# A nanobody against a bacterial DUF600 family protein

The starting design was a nanobody that held its target, a bacterial DUF600 family protein, mainly through CDR3, laid alongside a target strand.

Target sequence: MIDIPYQSIFNTLQEVLPDDWHKVVFYAQYGENSYSMKYFVDSGDGVYTECFKLKGISKKDIIKAFAVIDSQIMPVRKELSKKDTWYVMTLIVDDEGNFKADYEYEDISEDSIGYYQRWKEKYLNQ

Starting nanobody: QVQLVESGGGLVQAGGSLRLSCGASGTGFIMYLMGWYRQASGKQRELVASITKDGNTLYADSVKGRFTISRDNAKNTVYLQMNSLKPEDTAVYYCKAINADGDMFFVYWGQGTQVTVSS

Residues are numbered sequentially along each chain, not by an antibody scheme. The binder's F105, V107 and W109 made backbone hydrogen bonds to the target's S36, Y35 and N33, respectively. Binder F105 also lay against target F52 and K59, M104 against target Y27 and Y116, and D103 formed a salt bridge with target K38.

All structures here were predicted, and all effects were computed from their interfaces rather than measured.

## A100F + F105L

This mutant was computed to be favorable and became the running best. A100 had made no lasting contact, whereas F100 reached the target's F52, K59 and I63. L105 kept the hydrogen bond to target S36 and the contact with F52, and exchanged K59 for I63. The pair probably covered this largely hydrophobic patch more fully, though neither mutation can be credited alone.

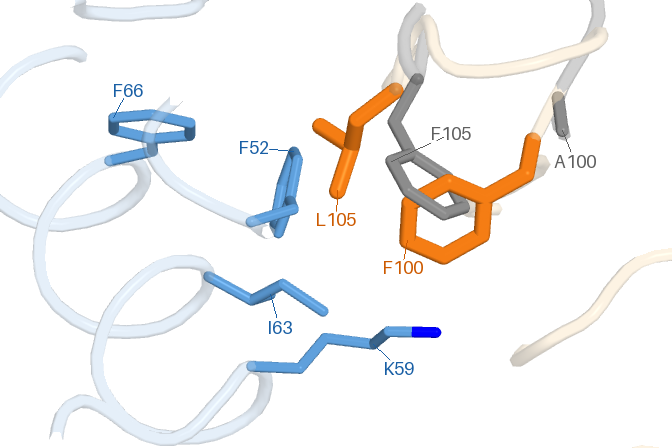
A100F and F105L beside target F52, K59, I63 and F66, with old side chains gray, new ones orange and target residues blue. These views use one predicted model apiece and draw its polar contacts as dashes; the text goes by what most predictions agree on, which may be fewer bonds.

## V107E + Y108F

Computed binding went down sharply. V107 had rested against target Y35, and Y108 against target S34, but the mutant could not be placed reliably. Burying a carboxylate beside an aromatic ring could be costly, although the loss of the tyrosine hydroxyl was not tested separately.

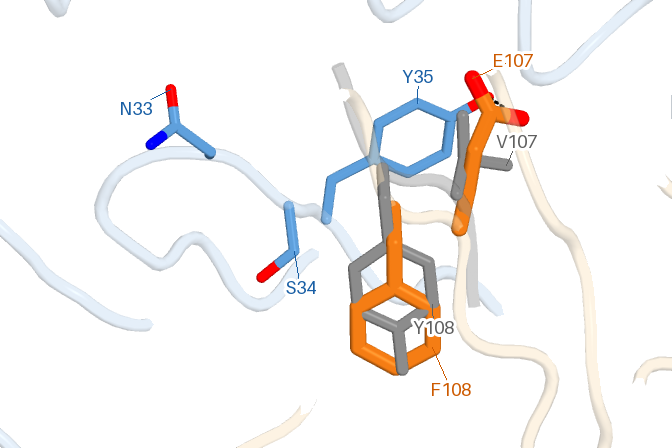
V107E and Y108F with target N33, S34 and Y35.

## Y32T

The calculation was essentially indifferent to this CDR1 mutation. Y32 had only grazed target I63, and threonine made no persistent contact, while binder L105 picked up target F66. The ring seemed to contribute little, and the running best stood.

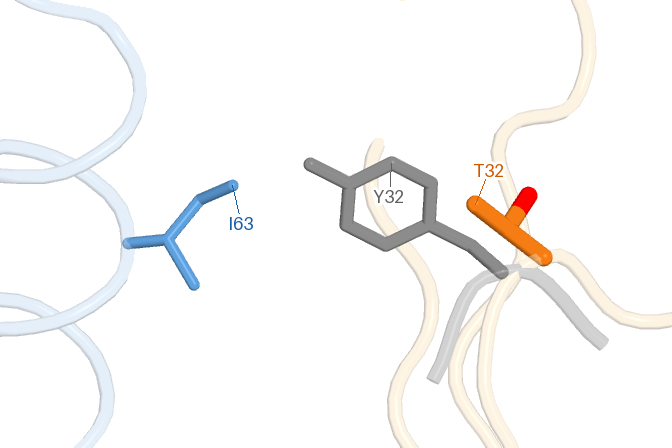
Y32T near target I63.

## L105I + Y108F

This mutant was a poorer predicted binder. I105 kept the bond to target S36 and touched I63 and F66, but both it and binder F100 lost target F52. F108 met target S34 as the tyrosine had. That suggested the branching of isoleucine as the difficulty, without proving it.

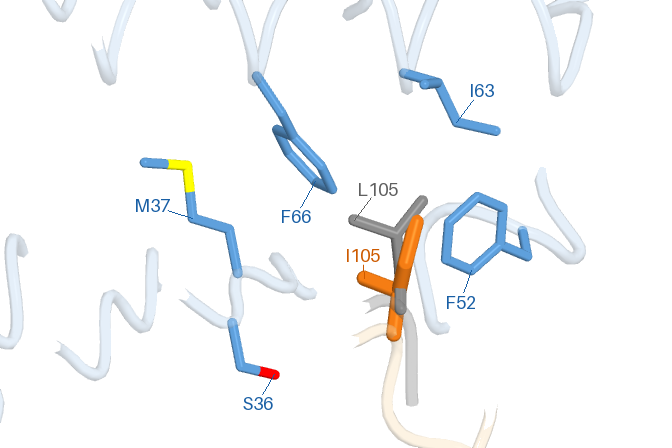
L105I among target S36, M37, F52, I63 and F66.

## I98F

The calculation disfavored this CDR3 mutation. I98 had brushed target I63; phenylalanine found no stable partner, and binder F100 lost I63 as well. The ring may have disturbed the loop, and a hydrogen bond from binder Q1 to target S109 did not compensate.

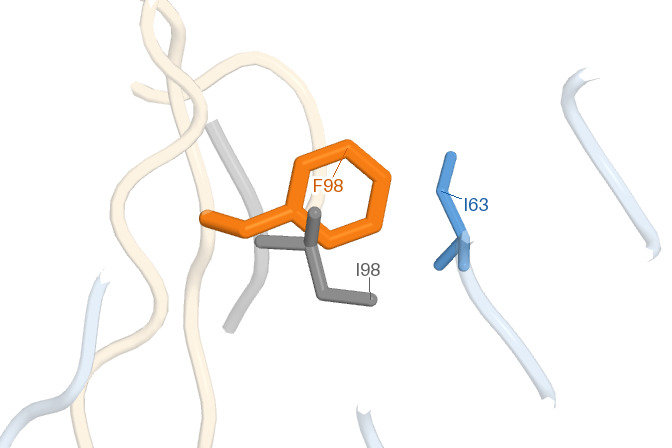
I98F near target I63.

## D103P

Proline here was computed to be unfavorable. The salt bridge to target K38 gave way to a backbone hydrogen bond with that lysine and a contact with target Y116. Binder F100 also came away from target F52 and I63, so the rigid proline may have reshaped the loop.

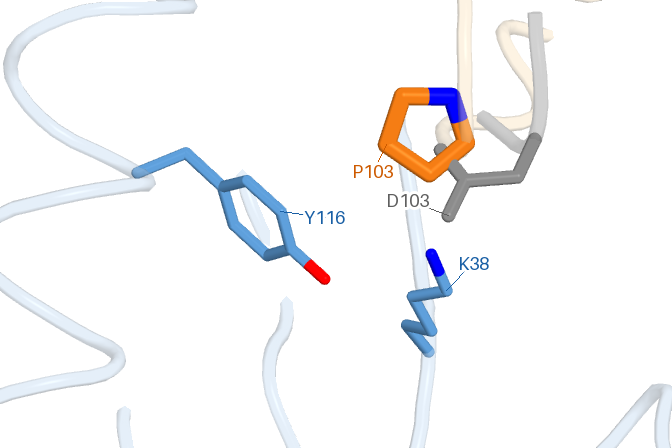
D103P with target K38 and Y116.

## V107L + Y108F

This pair was strongly disfavored by the calculation. No dependable binding mode emerged to replace the contacts with target Y35 and S34. Because the complex had survived Y108F alongside L105I, suspicion fell on position 107, where leucine may have been too large.

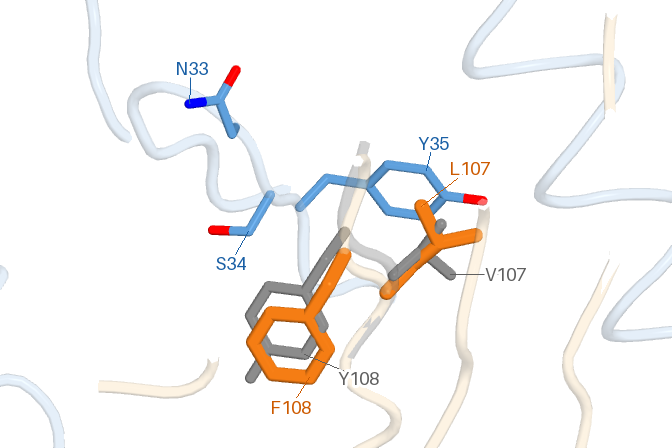
V107L and Y108F with target N33, S34 and Y35.

## F106L

The mutant was a much poorer predicted binder. F106 had lain over target S36, and with leucine the placement of the nanobody became uncertain. That modest contact hardly explains such a loss; the ring may also have supported the conformation of CDR3.

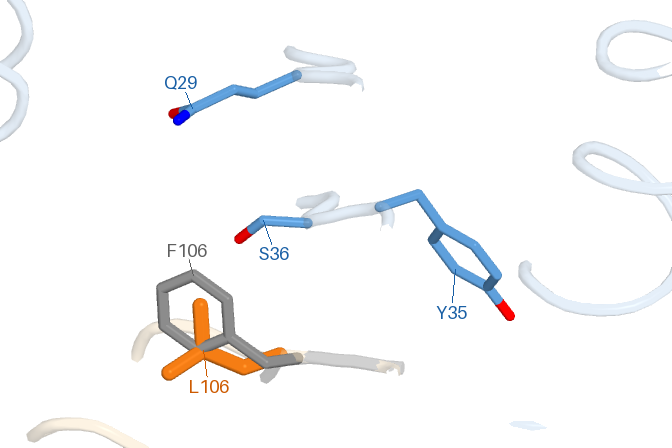
F106L with target Q29, Y35 and S36.

## Y32K + M104H

Computed binding stayed about level, and the pair was not kept. K32 gave up the tyrosine's marginal contact with target I63, H104 met target Y116 as methionine had, and binder L105 gained target F66. Both positions appeared tolerant, unless their effects canceled.

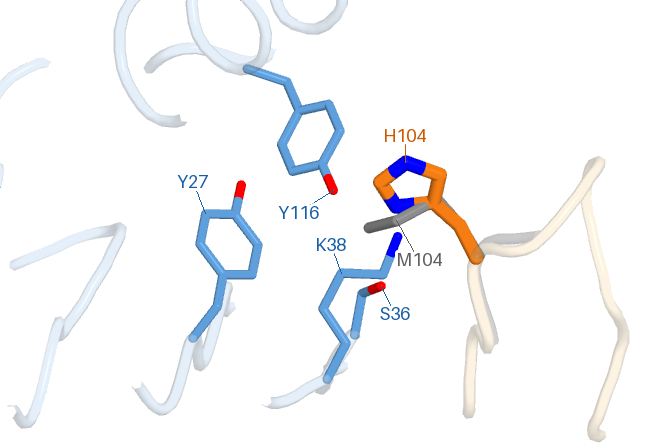
M104H among target Y27, S36, K38 and Y116.

## V107A

Computed binding rose substantially, making this the running best. Alanine preserved both the backbone hydrogen bond and the side-chain contact with target Y35. Binder K96 now lay against Y35 and hydrogen-bonded to it, and L105 reached target F66. Removing valine's methyl groups probably made room for these neighbors to settle against the target.

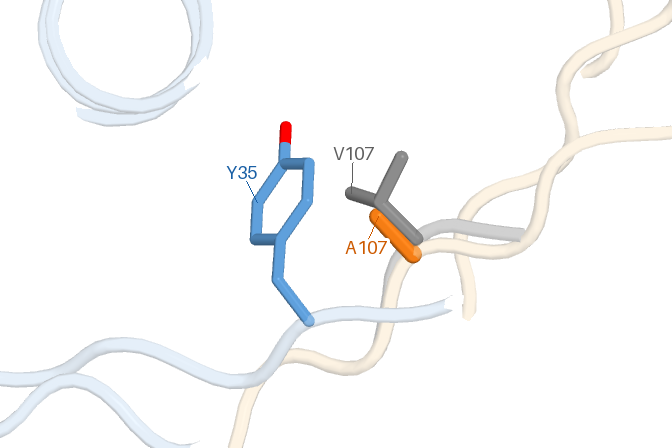
V107A beside target Y35.

## L105I

On the new background, this mutation was computed to be highly unfavorable. Leucine had touched target Y35, F52, I63 and F66. Isoleucine retained the last two and the bond to S36, and added M37, but lost Y35 and F52. The two side chains are isomers, so shape was the likely cause, consistent with the earlier loss of F52.

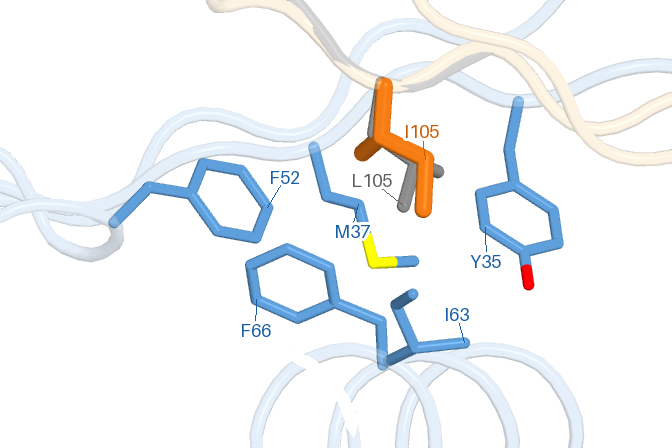
L105I among target Y35, M37, F52, I63 and F66.

## K96M + A107L

The calculation weighed heavily against this mutant. L107 still paired with target Y35, but M96, which lacks lysine's amino group, lost both the hydrogen bond and the packing there. Binder L105 left target F66, and W109 lost a hydrogen bond to target D70. New contacts from binder I98 to target I63, and from W109 to target S34 and Y35, did not make up for this. Either mutation could have been responsible.

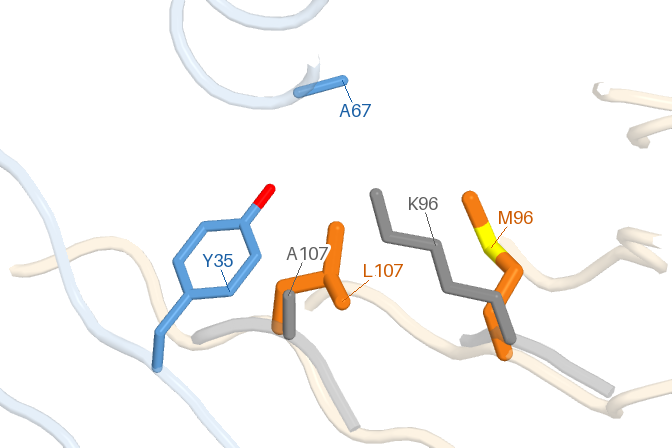
K96M and A107L with target Y35 and A67.

## I98G

Computed binding fell steeply, and no trustworthy complex was obtained. The faint contact between I98 and target I63 could scarcely account for that. With phenylalanine also disfavored, I98 may have braced CDR3 in a way that required a side chain of the right size.

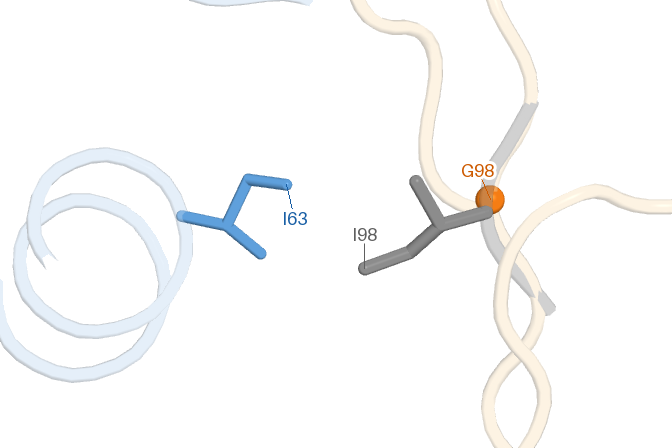
I98G near target I63.

## A107W

Tryptophan made a far poorer predicted binder. Alanine had fitted against target Y35, whereas this mutant had no convincing docked position. The indole was presumably too bulky to let the two backbones pair.

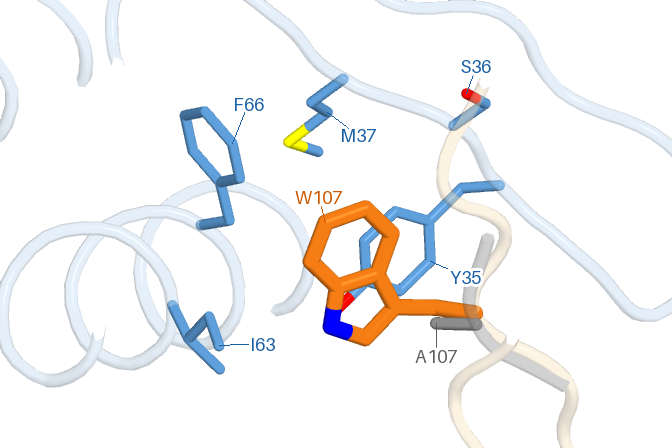
A107W with target Y35, S36, M37, I63 and F66.

## Y32E + K96R

This combination was computed to be very unfavorable. R96 still hydrogen-bonded to target Y35 but no longer lay against it, and E32 lost the tyrosine's light contacts with target K59 and I63. Earlier tolerance at position 32 pointed toward the bulkier arginine, though glutamate there was never tested alone.

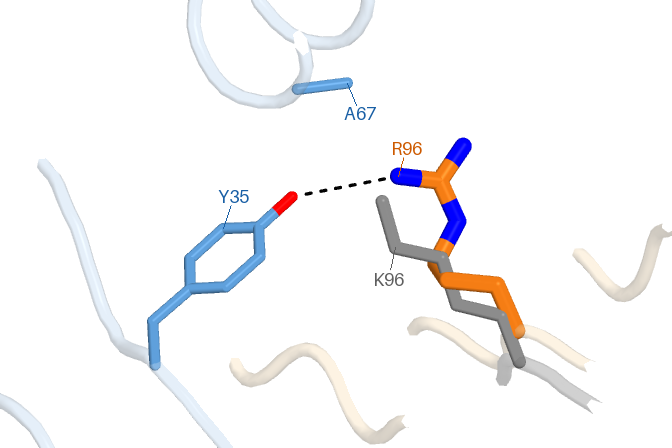
K96R with target Y35 and A67.

## D103A

Alanine was about neutral in the calculation and was not carried forward. It gave up the salt bridge and packing with target K38 but made a backbone hydrogen bond to it, while binder M104 lost target Y116. The aspartate had also sat near target E50, so relief of that repulsion may have offset the losses. This implied that proline's penalty involved more than the missing charge.

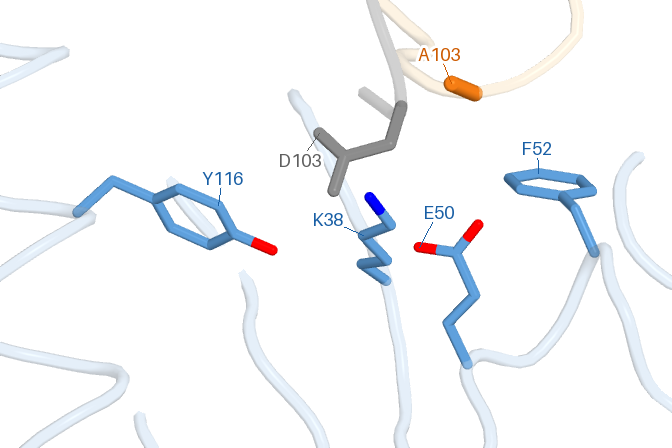
D103A with target K38, E50, F52 and Y116.

## L58E

This CDR2 mutation was favored by the calculation and was kept. L58 had made no consistent contact, whereas glutamate formed a salt bridge with K64 on a target helix. It apparently added a complementary charge outside the CDR3 contact area.

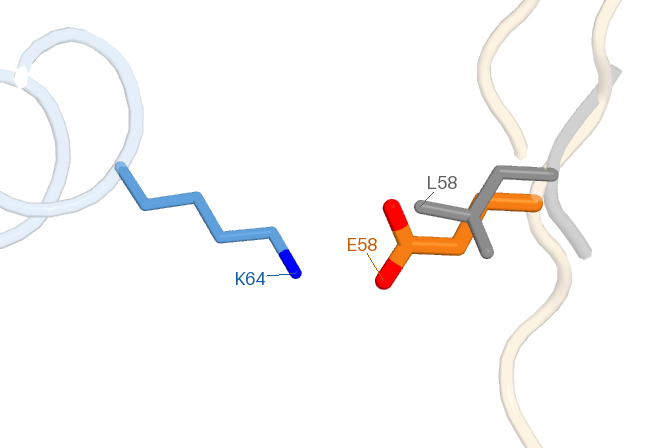
L58E with target K64.

## The final design

The best design carried L58E + A100F + F105L + V107A. It was a far better predicted binder than the start, with a confidently modeled interface.

Final sequence: QVQLVESGGGLVQAGGSLRLSCGASGTGFIMYLMGWYRQASGKQRELVASITKDGNTEYADSVKGRFTISRDNAKNTVYLQMNSLKPEDTAVYYCKAINFDGDMLFAYWGQGTQVTVSS

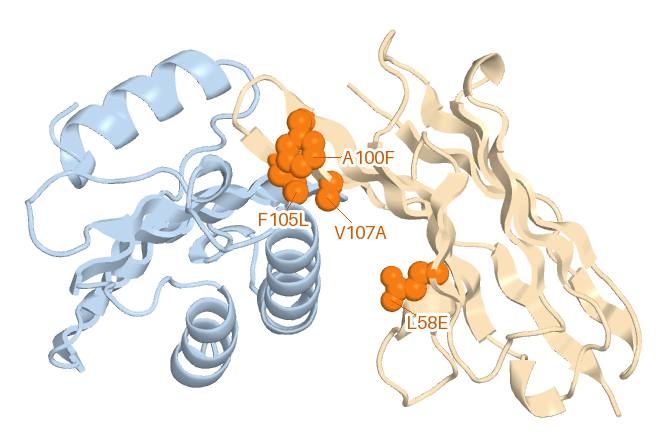
The final complex, with the target pale blue, the binder pale orange and the side chains changed from the start as orange spheres.

## What this target wants from a binder

The predictions favored a CDR3 whose backbone, at positions 105, 107 and 109, paired with the target's N33 to S36 segment. They preferred alanine at 107, apparently leaving room for binder K96 against target Y35. Phenylalanine at 100 together with leucine at 105 suited the hydrophobic patch of target F52, I63 and F66, and glutamate at 58 complemented target K64.

Binder F106 and I98 were best retained, perhaps for loop support, while positions 32, 103 and 104 accepted some substitutions. The calculations argued against larger residues at 107, isoleucine at 105 and proline at 103 and, less certainly, against replacing K96.